A nanobody against an ArsR-type helix-turn-helix protein

The target was an HTH arsR-type domain-containing protein from Bacillales, and the sequence used may represent one domain of it. The binding site lay across two helical stretches and their adjoining loops.

Target sequence: MDSLTIMEKQLKAVSDANRLKLLACLKQGEVCVCDLVDVLKVSQPAVSQQLRKLKEADIILERKKGTWKHYRLHEEQSPYIQAIIEELEPISYKHCGPTCSSQEGDD

Starting nanobody: QVQLQESGGGLVQAGGSLRLSCAASGRTSSLKSMGWFRQAPGKEREFVAAIYWHSGRAYDADSVKGRFAISRDNAKNTVYLQMNSLKPEDTAVYYCAANHTLILLTKEENVDYWGQGTQVTVSS

A model of the two together, with the target as the first chain:
Amino acid sequence: MDSLTIMEKQLKAVSDANRLKLLACLKQGEVCVCDLVDVLKVSQPAVSQQLRKLKEADIILERKKGTWKHYRLHEEQSPYIQAIIEELEPISYKHCGPTCSSQEGDD
Amino acid sequence: QVQLQESGGGLVQAGGSLRLSCAASGRTSSLKSMGWFRQAPGKEREFVAAIYWHSGRAYDADSVKGRFAISRDNAKNTVYLQMNSLKPEDTAVYYCAANHTLILLTKEENVDYWGQGTQVTVSS
């Protein structure tokens, strides 16, 4: 893969306010998709589309914890992506709690 | 493995200043952040301040905002905590902390390495 093509893909992935908000939330640690929905105040399909763009750019990682998908920052970041993440003001979020977990079965 | 060694603790009068240092050694190339926690007698250890190693961007707890400043010296693998306008409530053992992720260093669960601690005592 051409290094400029990789850089372009990653820069495009972070060039969006909602995707930057998601990254700012992930500075707190691994986050359940339902918590990210509450932060952006949009539908879950809309949040999932934004998360997919970040995941396809290798900026975040996805794992399934019970029935819910969780997201975290990739442990290795390109220097320019790392700089962007470091500059983001962290965003607090409200945990979904047991209600979110019981809807999808994550204990 | 990473070793963290604090220095600069001691006794100081209220209103005074003190500067703590924490030198990192060992496999330090993977460190992303360093910072400070403190533990007063009979209390839980709490976050004080932290700094991203690469950018130098810092963040601190509300209880010390405007009074404490964290900085780093990349050449020496060292972070500093400048403590000004000290109050008796700042009396605690201060622990250096570090991690190798971009996750905020605000909770003990996000800390990968701890120092042994240095005592700071602020007298009235």

All structures here were modelled, and every effect on binding is a prediction drawn from them rather than a measurement.

In the nanobody's CDR2 loop, Y52 lay against target K27 and E86, S55 hydrogen-bonded to E86, and R57 formed salt bridges with E87 and E89. In CDR3, L102 rested on target Q82, I85 and E86, I103 on K27 and G29, and L104 on K27 and P90. Each trial made substitutions in the best nanobody so far, called the template.

Trial 1 combined R57Y with I103S, and predicted binding was essentially unchanged. Tyrosine replaced the salt bridges with a hydrogen bond to target E89, while serine only grazed target K27 and G29. Nanobody N110 gained a hydrogen bond to the backbone of target Q28, so gains may have offset losses. Neither substitution was kept.

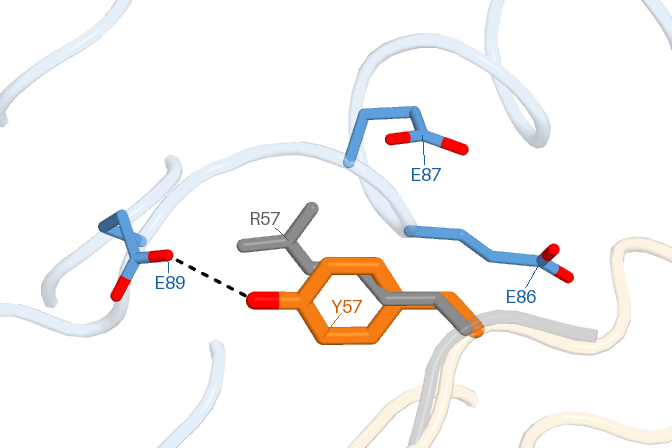
R57Y beside target E86, E87 and E89, with the old side chain in gray, the new one in orange and target residues in blue. Throughout, dashed lines are the polar contacts of just the one model drawn; a bond that most other predictions lack is treated as absent in the text.

In trial 2, I103V left computed binding about level. The shorter valine still met target G29 but no longer lay against K27, suggesting that this particular contact contributed little. The template retained isoleucine.

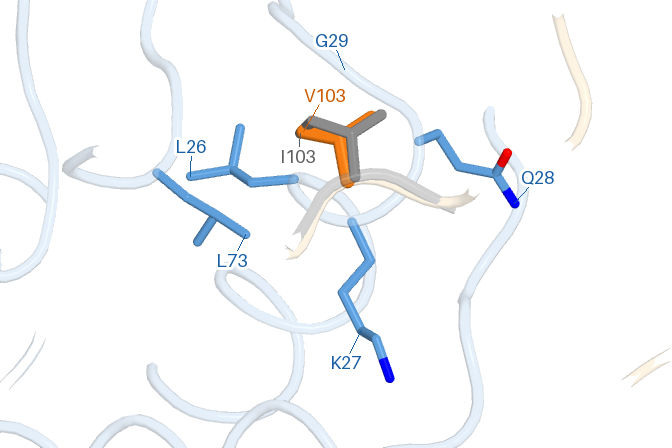
I103V with target K27, Q28, G29 and nearby residues.

Trial 3 paired Y52F with L102R, and predicted binding fell sharply. No reliable bound arrangement emerged, so the new contacts were unknown. Phenylalanine removed the hydroxyl from a ring lying against target K27 and E86, and arginine put a charge where leucine had covered hydrophobic target I85. Either could have been responsible.

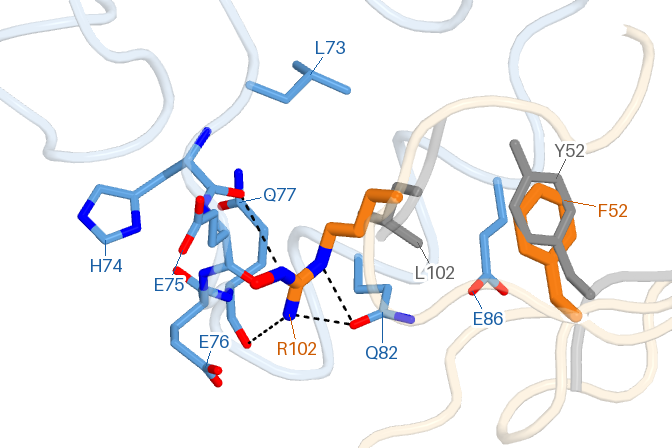
L102R and Y52F with target residues including L73, Q82 and E86.

With L104G and N110K in trial 4, the nanobody was predicted to bind far more weakly and could not be placed with confidence. L104 had shared a backbone-to-backbone hydrogen bond with target K27, whereas N110 had only brushed target Q28. Glycine removed the side chain that met K27 and P90 and may have loosened the loop, though its effect could not be separated from that of the lysine.

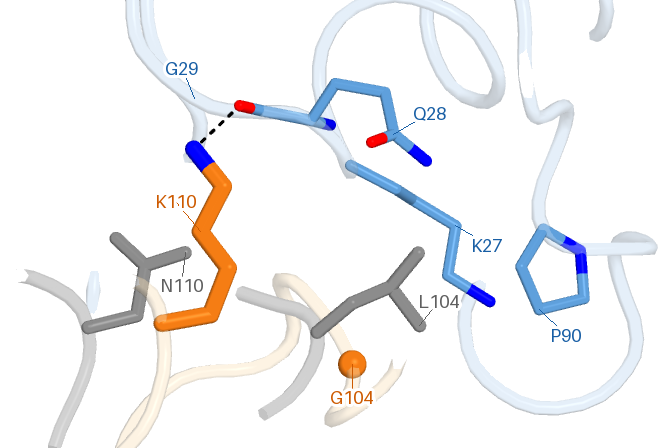
L104G and N110K near target K27, Q28, G29 and P90.

Trial 5 introduced R57E and L104W, and computed binding went down. Tryptophan preserved leucine's backbone hydrogen bond and its contacts with target K27 and P90. Glutamate, however, lost the salt bridges and brought a negative charge close to target E87, making the charge reversal the likelier cause.

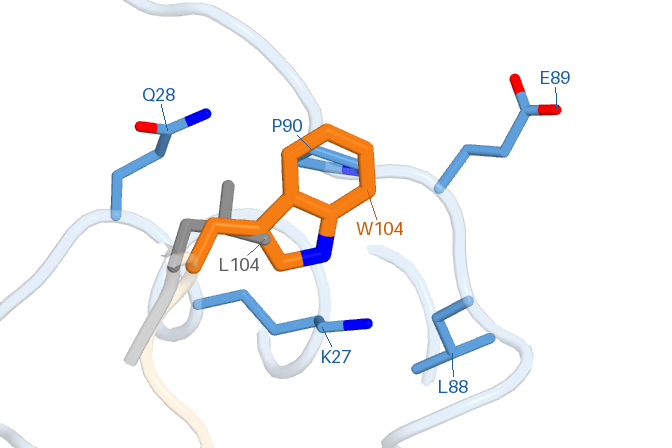
L104W among target residues including K27, Q28 and P90.

Y52D, in trial 6, was expected to hurt binding greatly. The model gave no dependable placement for this variant. Aspartate lacks the broad ring that had rested on target K27 and E86, and its charge may also have been repelled by E86.

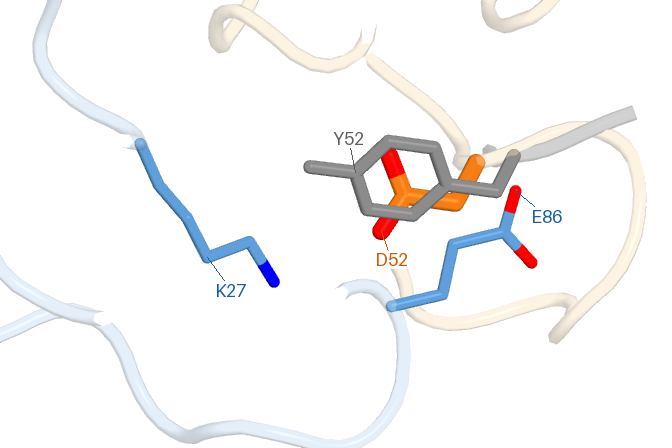
Y52D with target K27 and E86.

Trial 7 brought in H54F and L104V, and the nanobody was predicted to bind more tightly. Histidine had only skimmed target Q82 and E86, but phenylalanine settled against both and against A83. Valine kept the backbone hydrogen bond to target K27 and met Q28 as well as K27 and P90. A nonpolar ring plausibly suited the alanine and the carbon portions of its polar neighbours, although neither substitution was tested alone. Both entered the template.

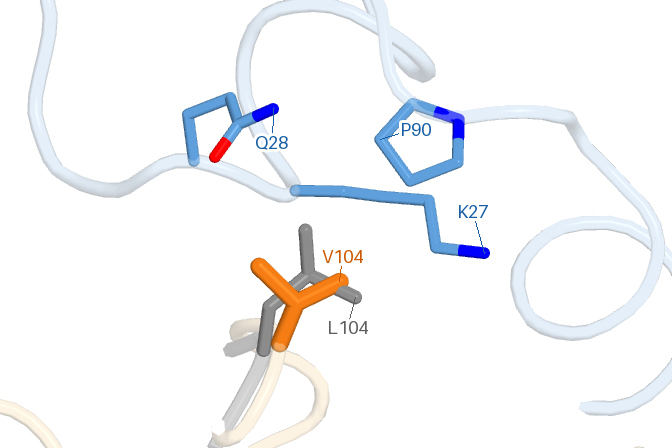
L104V beside target K27, Q28 and P90.

In trial 8, S55Y and I103L reduced predicted binding. The new tyrosine lay against target A83 and E86 but lost the hydrogen bonds that serine had made to E86. At position 103, contact shifted from target Q28 and G29 to K27 and G29, and nanobody Y52 lost its contact with K27. The added bulk apparently did not repay the lost interactions.

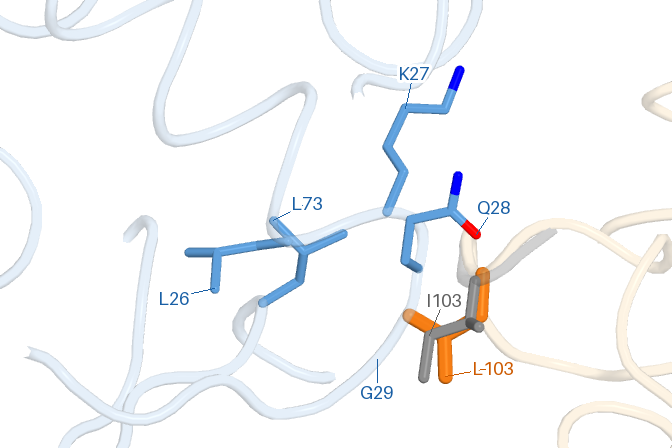
I103L with target K27, Q28, G29 and surrounding residues.

Trial 9 tested Y52R, and computed binding dropped steeply. Arginine could in principle have paired with target E86, but no credible complex was obtained. Loss of the aromatic ring, perhaps with repulsion from target K27, offered a possible explanation.

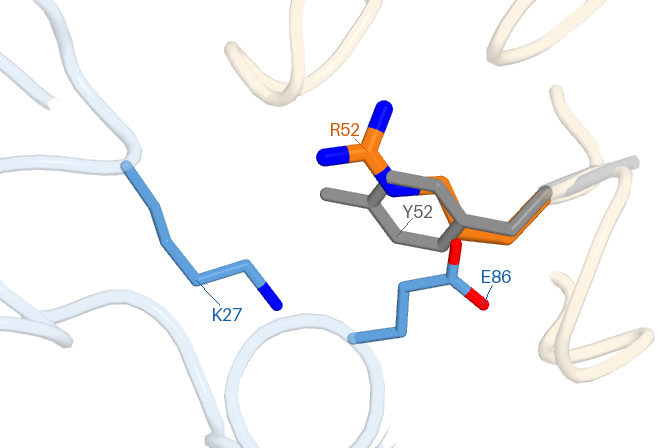
Y52R, laid onto the earlier design's pose, with target K27 and E86.

Y52K and V104W together, in trial 10, greatly reduced predicted binding. Their contacts could not be assigned reliably. Tryptophan at position 104 had been compatible with a bound arrangement in trial 5, so suspicion fell mainly on removing the tyrosine from target K27 and E86.

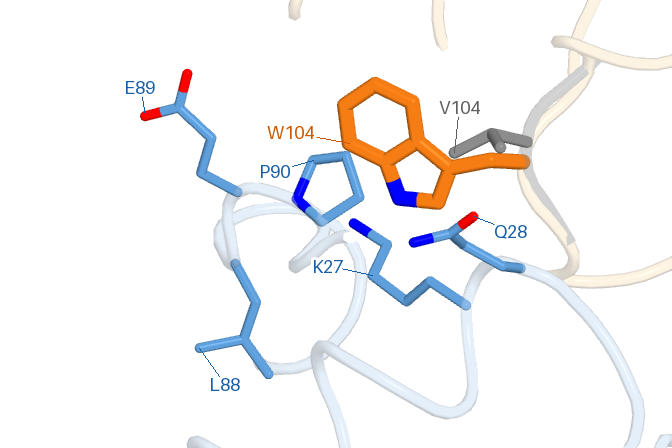
V104W near target residues including K27, Q28 and P90.

In trial 11, the S55N variant was predicted to bind much more weakly. Serine had hydrogen-bonded to target E86 through both backbone and side chain, whereas with asparagine the nanobody's placement became uncertain. Taken with trial 8, this suggested that the position needed small size as well as the ability to form hydrogen bonds.

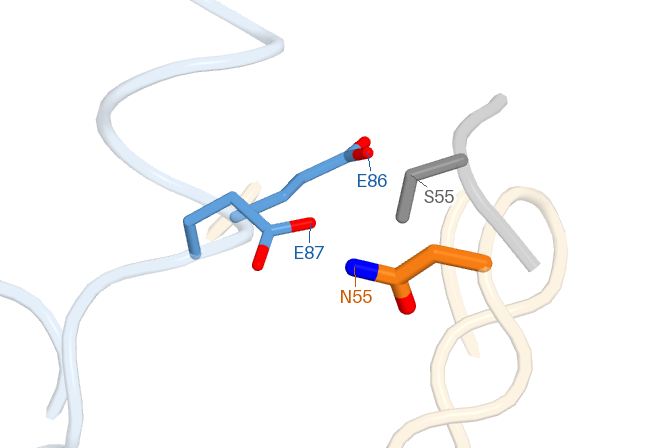
S55N beside target E86 and E87.

Trial 12 made the CDR1 substitution K32N, and computed binding went down markedly. Lysine had made only glancing contact with target E75 and Q82, and asparagine retained just the touch on Q82. Such faint contacts did not explain so large an effect, although longer-range attraction to the acidic E75 may have been lost.

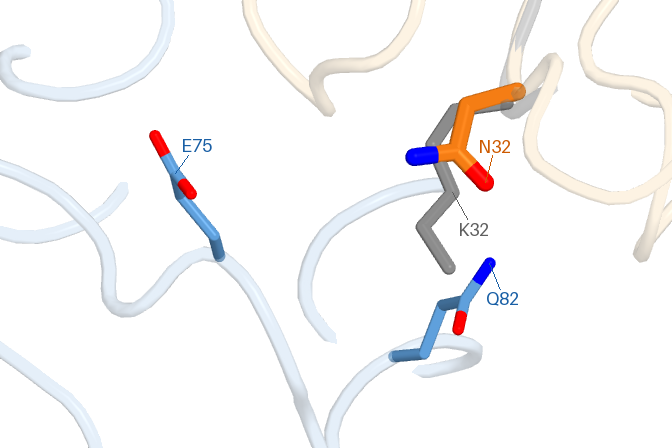
K32N with target E75 and Q82.

With W53L in trial 13, predicted binding improved. Neither tryptophan nor leucine made lasting contact with the target, so the contacts gave no explanation. An indirect effect on the neighbouring nanobody residues Y52 and F54 was possible. The substitution joined H54F and L104V in the template.

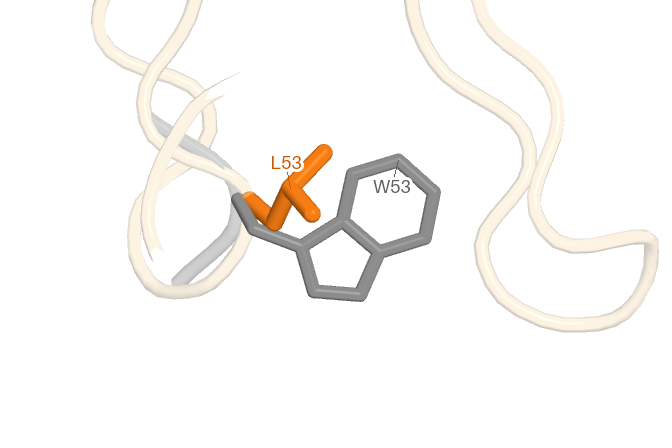
W53L, with no target residue near enough to be drawn.

L102T, in trial 14, was expected to hurt binding severely. Leucine had sat against target Q82, I85 and E86, while threonine made only marginal contact with these and with K27 and L73. The shorter, more polar side chain probably could not fill the space over I85.

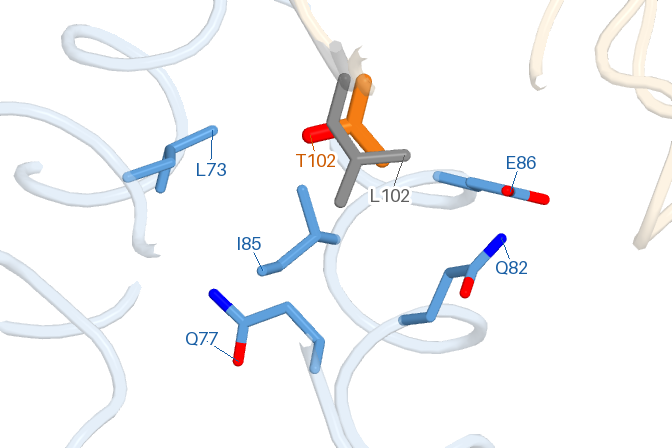
L102T among target residues including Q82, I85 and E86.

Trial 15 introduced K32L, and predicted binding was reduced. Like asparagine before it, leucine brushed target Q82 and lost the slight contact with E75. That both a polar and a nonpolar neutral replacement fared worse than lysine was consistent with a role for its positive charge.

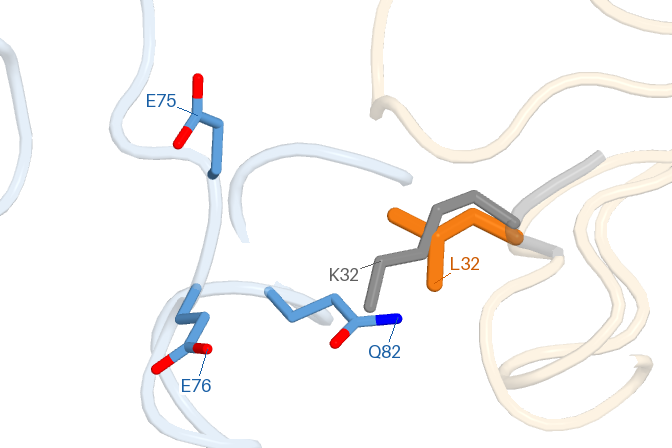
K32L near target E75, E76 and Q82.

Trial 16 combined Y52L with R57D, and computed binding fell far below that of the template. No trustworthy arrangement remained to inspect. The ring against target K27 and E86 was gone, as was the arginine that had bonded to the backbone of target E86 and paired with E87 and E89. Aspartate may also have been repelled there, but the two substitutions' shares were unresolved.

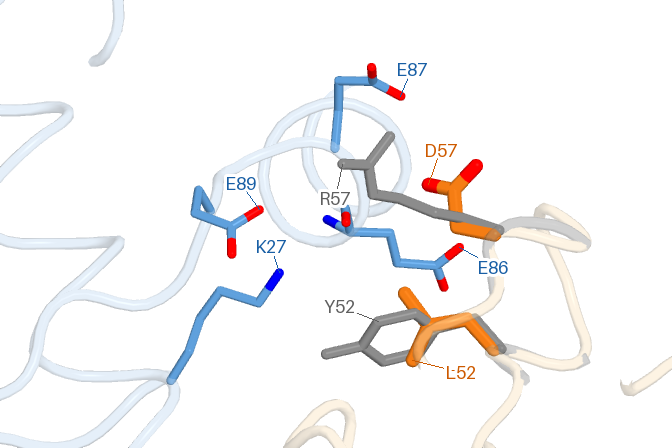
R57D and Y52L, laid onto the earlier design's pose, with target K27, E86, E87 and E89.

The best design therefore carried W53L, H54F and L104V. It was predicted to bind far more tightly than the starting nanobody, and its interface was modelled with confidence.

Final nanobody: QVQLQESGGGLVQAGGSLRLSCAASGRTSSLKSMGWFRQAPGKEREFVAAIYLFSGRAYDADSVKGRFAISRDNAKNTVYLQMNSLKPEDTAVYYCAANHTLIVLTKEENVDYWGQGTQVTVSS

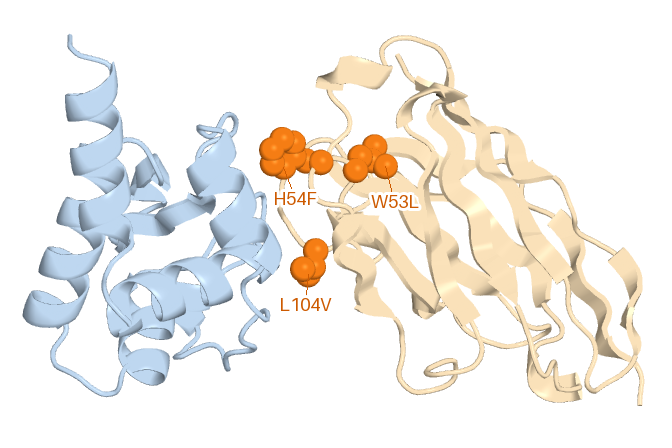
The whole final complex, with the target in pale blue, the nanobody in pale orange and the side chains from W53L, H54F and L104V as orange spheres.

For this target, the predictions favored a binder that surrounded E86: tyrosine at binder position 52, a small hydrogen-bonding serine at 55, and leucine at 102 reaching target I85. Phenylalanine at 54, favored jointly with valine at 104, extended the cover along the helix to target P79, Q82 and A83. Arginine at 57 complemented the acidic E87 and E89, while a nonpolar residue at 104 met target P90 and bonded to the backbone of K27. Binder position 103 was more forgiving. Lysine at 32 and leucine at 53 were preferred despite little or no direct contact.

The predictions argued against replacing the binder's Y52, enlarging S55, making L102 small and polar, or neutralizing K32. On the less direct evidence of paired substitutions, they also disfavored an acidic residue at 57, arginine at 102 and glycine at 104.